The starting design is a nanobody (VHH) set against a response regulatory domain-containing protein from unclassified Betaproteobacteria. Every structure and binding outcome here comes from prediction, not measurement.

Target sequence: MRPAPNVAPLAPGAKRSILCIDDDVPLVRILARKLSLDGYDVRTASDPQTIVAELKKLPSPDLILLDVGLPGISGFDLLHKLRKHPTLSSLPVIMLTGHVTPEDVLHGMTSGADGYVSKPFQFDALAAAIKTVLGME

Starting nanobody: QVQLVESGGGLVQPGGSLRLSCAASGSGRPLDYMGWYRQAPGEQRESVASMSKYGSTNYADSVKGRFTISRDNAKNTVALQMNSLKPEDTAVYYCHALEAGPGVILRYWGQGTQVTVSS

Residues are numbered sequentially along each chain, not by an antibody scheme. The binder's CDR3 lies along a target strand, with Gly103, Ile105 and Arg107 making backbone hydrogen bonds to the target's Ser118, Tyr116 and Asp114, respectively. The binder's Leu106 and Tyr108 rest on the helix carrying Thr132, while its Tyr33 and Leu98 meet the target's Leu106 on another helix. Framework residues touch the target's N-terminal tail.

## G103D

What happens when Gly103 in CDR3 becomes aspartate? G103D is predicted to be tolerated, ranking about level with the start, which remains the incumbent. The backbone pairing with the target's Ser118 survives, although a further hydrogen bond to that residue goes. A main-chain contact does not need a particular side chain, which may explain the indifference.

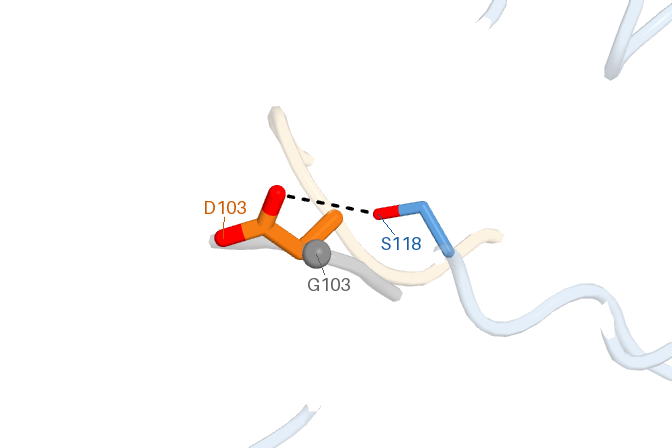
G103D beside the target's Ser118, with the old side chain gray, the new one orange and target residues blue, as in all the close-ups. These views use one predicted model apiece and draw its polar contacts as dashes; the description keeps to bonds found in a majority of the models.

## N58W

How does tryptophan fare in place of Asn58 in CDR2? Predicted affinity rises with N58W, and this mutant becomes the incumbent. Asparagine makes no steady contact with the target, whereas tryptophan packs against the target's His107. The broad indole ring plausibly spans a gap that the small amide leaves open. The binder's Leu98 also picks up the target's Pro102.

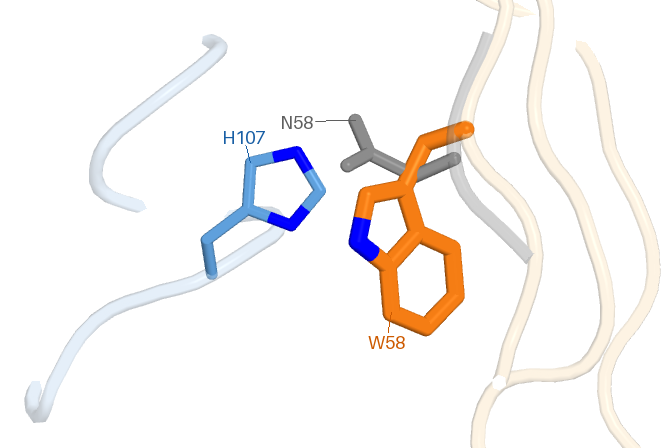
N58W with the target's His107.

## Y33V

What comes of trading Tyr33 in CDR1 for valine? Y33V ranks better and is carried forward alongside N58W. Valine keeps tyrosine's packing on the target's Pro102 and Leu106 but gives up a hydrogen bond to Glu103. The pose shifts, bringing the binder's Asp32 onto the target's Pro102 and its Gln44 onto Lys84. A compact hydrophobic side chain seems to suffice here, and may let the nanobody settle more comfortably.

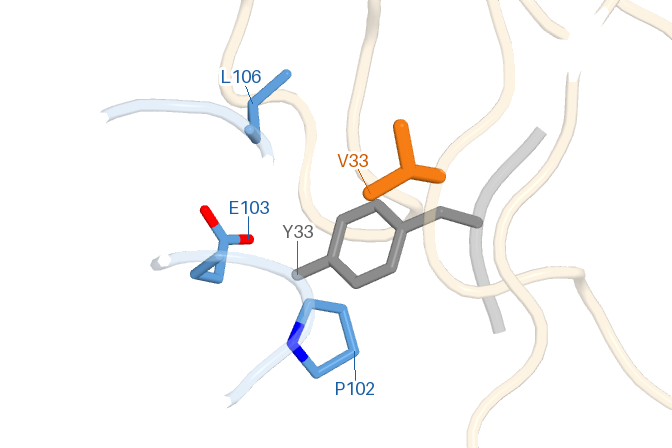
Y33V with the target's Pro102, Glu103 and Leu106.

## I105N

What if Ile105 in CDR3 becomes asparagine? I105N brings a large predicted loss and is dropped. In the incumbent, isoleucine packs against the target's Val100, Thr101, Pro102 and Tyr116. Asparagine keeps the backbone pairing and packing with Tyr116 and forms a hydrogen bond to the Val100 backbone, but the other packing disappears. A polar amide is probably a poor exchange for hydrocarbon that fits this largely nonpolar patch.

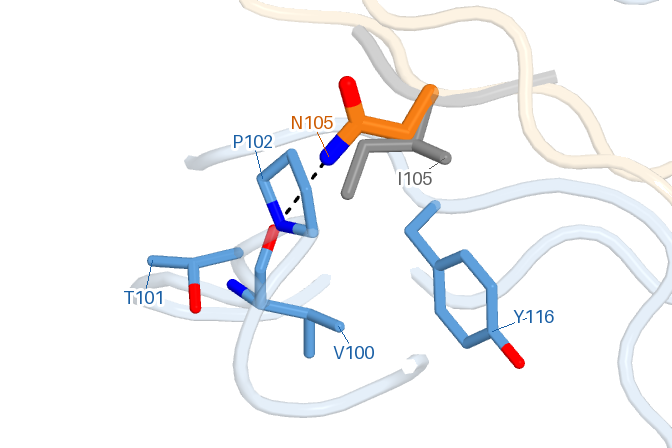
I105N with the target's Val100, Thr101, Pro102 and Tyr116.

## R107Y

How does the design respond to tyrosine in place of Arg107 in CDR3? This mutant is predicted to bind far worse, so the incumbent stays. Arginine packs on the target's Asp114 and hydrogen-bonds to the Ala113 backbone. Tyrosine keeps the main-chain bond to Asp114 and spreads over a wider surface, including the target's Val105, Met109 and Tyr116. However, the pose shifts, and the binder's Asp32 and Val33 lose their packing. The extra ring contacts apparently cannot make up for that displacement and for removing a positive charge beside an aspartate.

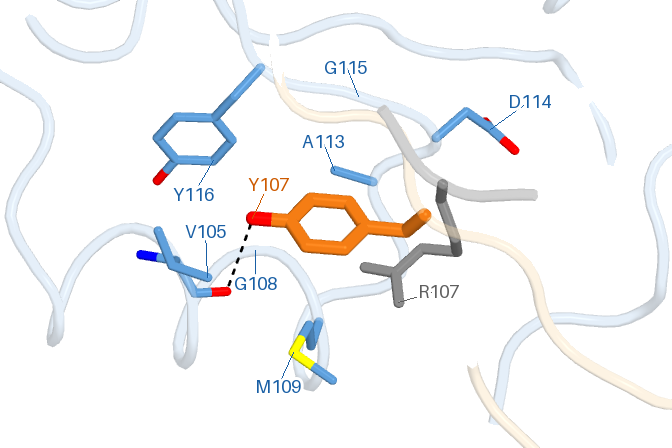
R107Y with the target's Val105, Met109, Ala113, Asp114 and Tyr116 among the residues drawn.

## R107H

And with histidine at the same position? R107H is predicted to be severely damaging and is not kept. It yields no reliable pose, so its contacts cannot be read. Histidine is shorter than arginine and mostly uncharged at neutral pH. Together with the tyrosine result, this suggests that the site near the target's Asp114 prefers a long, flexible, positive side chain.

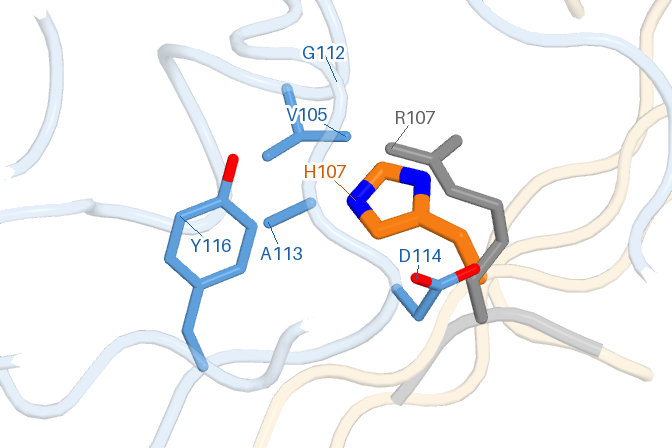
R107H with the target's Val105, Gly112, Ala113, Asp114 and Tyr116.

## S56D

What does aspartate do in place of Ser56 in CDR2? Predicted affinity falls steeply with S56D, and the incumbent stands. Serine only grazes the target's Glu103, Leu106 and His107, and the mutant cannot be placed with confidence. Repulsion between the new carboxylate and Glu103 is a plausible cause, though no dependable structure shows it.

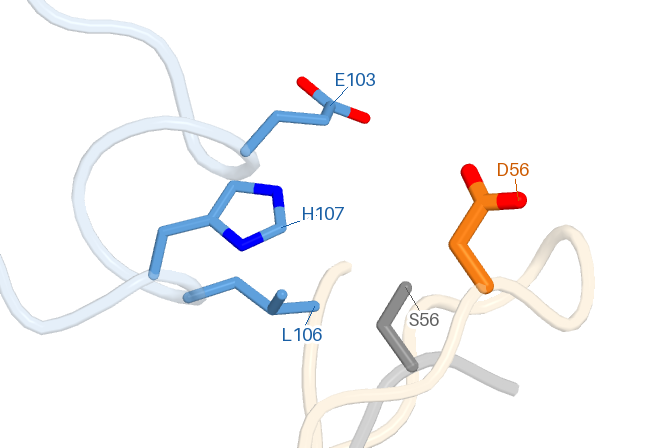
S56D with the target's Glu103, Leu106 and His107.

## G103Y

How does tyrosine do in place of the binder's Gly103? G103Y ranks worse than the incumbent and is set aside. The backbone bond to the target's Ser118 persists, and the ring adds no contact of its own. Elsewhere, the binder's Val104 gains the target's Ala125 while its Gln44 loses Ser89. These changes do not clearly explain the result. Since aspartate is tolerated in the starting design, bulk seems a likelier problem than a strict need for glycine.

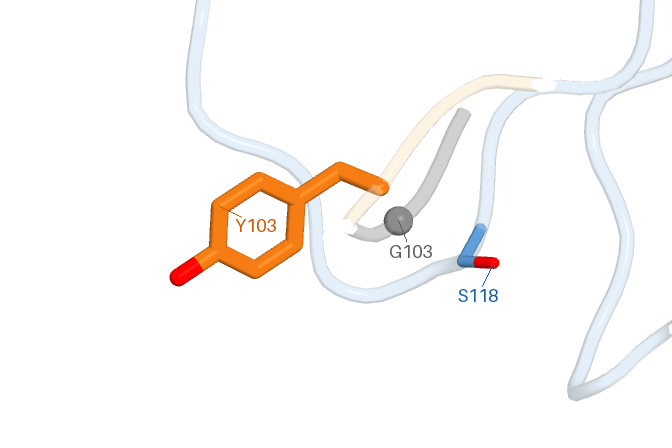
G103Y with the target's Ser118.

## A100L

What follows when Ala100 in CDR3 grows to leucine? The prediction for A100L is a large loss, leaving the incumbent in place. Both side chains pack on the target's Pro102, but with leucine the pose shifts and the binder's Gln44 loses its hold on the target's Lys84 and Ser89. Alanine may already fill the available room, so that a larger group tilts the nanobody.

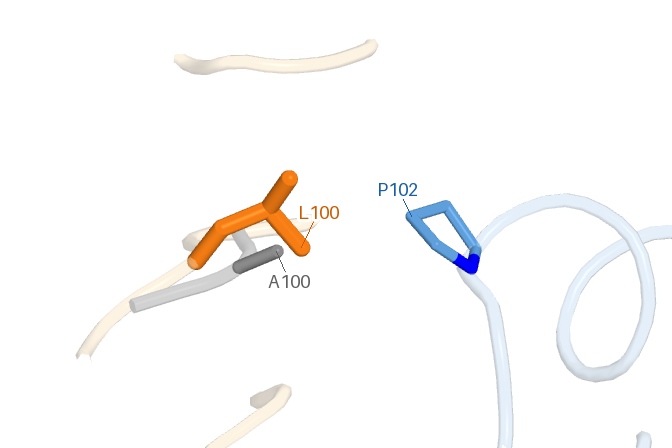
A100L with the target's Pro102.

## I105V

What about valine in place of the binder's Ile105? I105V ranks far worse and is discarded. Valine retains the backbone bond and packing with the target's Tyr116 and touches the target's Val105, but it no longer reaches Val100, Thr101 or Pro102. Being hydrophobic is apparently not enough, since the length lost with a single carbon seems to matter.

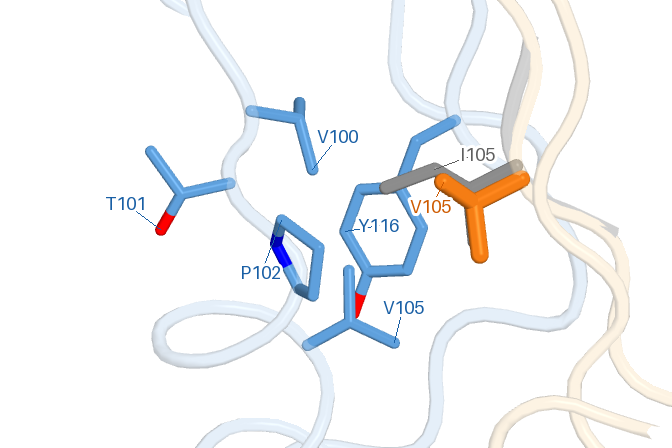
I105V with the target's Val100, Thr101, Pro102, Val105 and Tyr116.

## I105F

How does phenylalanine fare at that position? I105F is predicted to be highly damaging, and isoleucine stays. No trustworthy pose emerges, though the rigid ring may be too large for the space between the target's Pro102 and Tyr116. With polar, smaller and larger replacements all ranking far worse, the site appears to select for isoleucine's shape as well as its hydrophobicity.

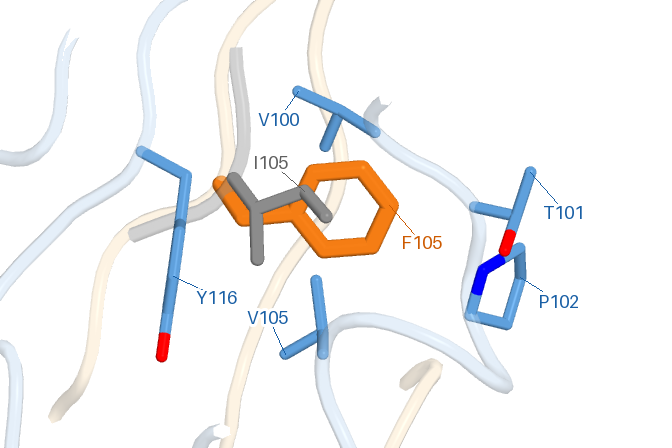
I105F with the target's Val100, Thr101, Pro102, Val105 and Tyr116.

## L106Q

What happens when the binder's Leu106 in CDR3 becomes glutamine? With L106Q, predicted affinity falls sharply, and the substitution is rejected. Leucine packs on Ala129 and Thr132 of a target helix, while the mutant has no dependable placement. Glutamine is of similar size, but burying its amide against those mostly nonpolar surfaces would probably be costly.

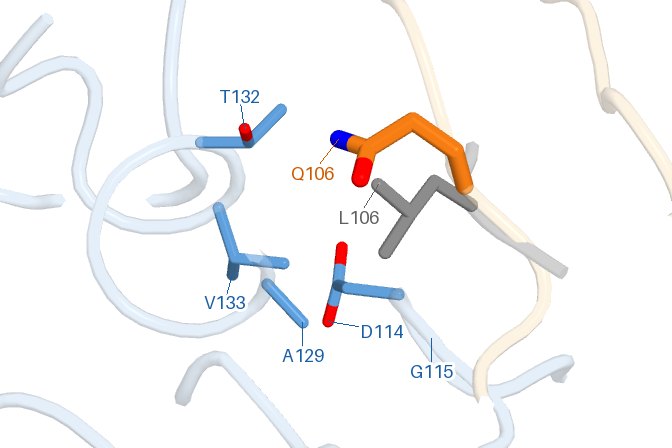
L106Q laid onto the earlier design's pose, with the target's Asp114, Gly115, Ala129, Thr132 and Val133.

## S52Q

What is the effect of replacing Ser52 in CDR2 with glutamine? S52Q is predicted to bind much worse than the incumbent and goes no further. Serine hydrogen-bonds to the target's Glu103, which glutamine merely brushes. The binder's Asp32 and Val33 also come off the target's Pro102. The longer side chain may crowd this edge of the interface, disturbing more than the hydrogen bond alone.

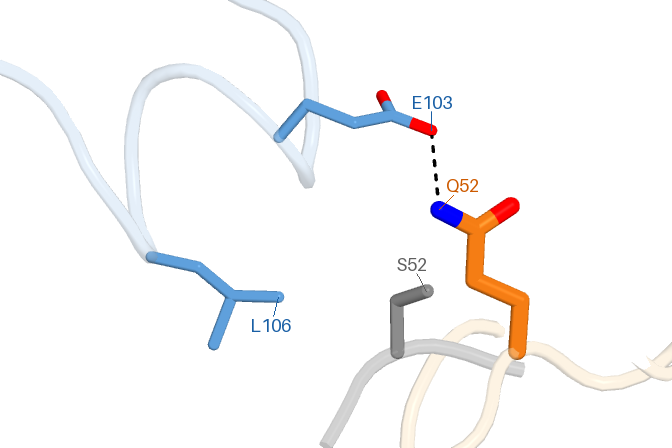
S52Q with the target's Glu103 and Leu106.

## L106Y

What if the binder's Leu106 becomes tyrosine? L106Y gives a large predicted loss, so leucine is retained. Leucine's packing on the target's Ala129 and Thr132 gives way to a pose too uncertain to interpret. Taken with glutamine, this suggests a snug nonpolar site that suits neither a polar amide nor a bulky, hydroxyl-bearing ring.

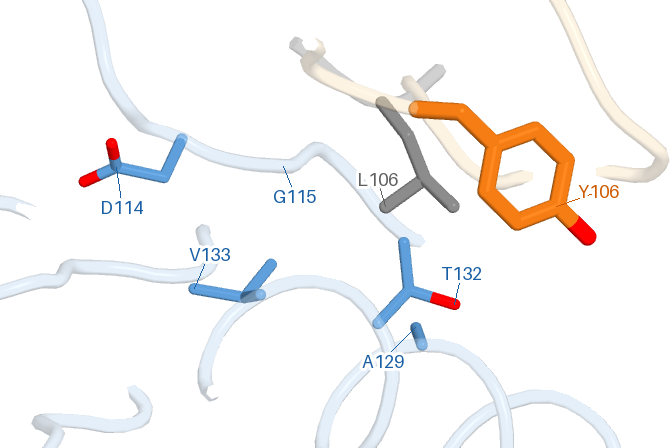
L106Y laid onto the earlier design's pose, with the target's Asp114, Gly115, Ala129, Thr132 and Val133.

## L98Y

How does tyrosine fare in place of Leu98 in CDR3? L98Y is predicted to be advantageous and becomes the incumbent. Tyrosine keeps leucine's packing on the target's Val105, adds packing on Tyr116 and hydrogen-bonds to the Ala113 backbone. A ring with a polar tip seems well matched to a nonpolar surface bordered by exposed main chain. The gain comes even though the binder's Ser52 loses its bond to the target's Glu103 and its Arg107 now lies near the target's like-charged Arg83.

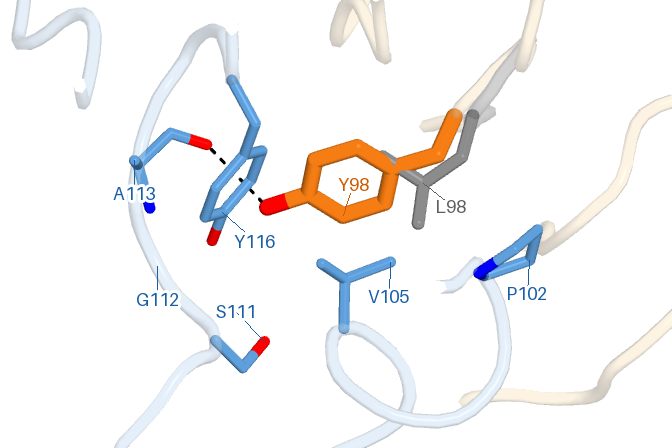
L98Y with the target's Pro102, Val105, Ser111, Gly112, Ala113 and Tyr116.

## The resulting design

The best design overall combines Y33V, N58W and L98Y. It ranks far better than the start, and its interface is predicted with confidence.

Final nanobody: QVQLVESGGGLVQPGGSLRLSCAASGSGRPLDVMGWYRQAPGEQRESVASMSKYGSTWYADSVKGRFTISRDNAKNTVALQMNSLKPEDTAVYYCHAYEAGPGVILRYWGQGTQVTVSS

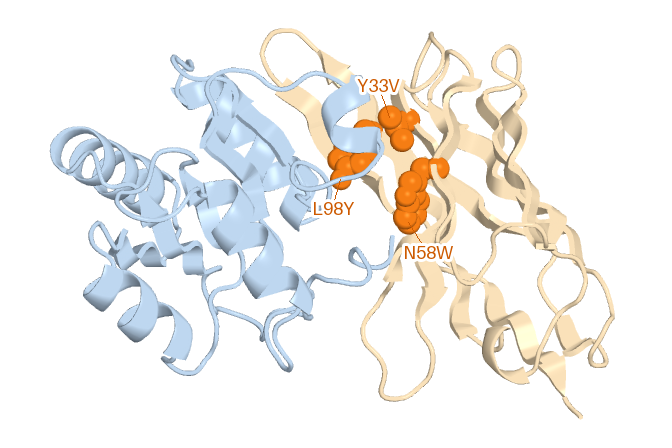
The whole final complex, with the target pale blue, the binder pale orange and the side chains that differ from the start as orange spheres.

## What does this target want from a binder?

The predictions favor a CDR3 that pairs its backbone with the target's Asp114, Tyr116 and Ser118 and carries closely fitted side chains. On the binder, that means Ile105 against the patch around the target's Pro102 and Tyr116, Leu106 against Ala129 and Thr132, and Arg107 beside Asp114, with which it forms a salt bridge in the final model.

Around this core, they favor tyrosine at binder position 98 for both packing and hydrogen bonding, tryptophan at 58 to reach the target's His107, and compact valine at 33 against the target's Leu106.

They disfavor polar or resized replacements at binder positions 105 and 106, rings at 107, added bulk at 52, 100 and 103, and a negative charge at 56 near the target's Glu103. Extra contacts appear to help only when the rest of the interface stays well seated.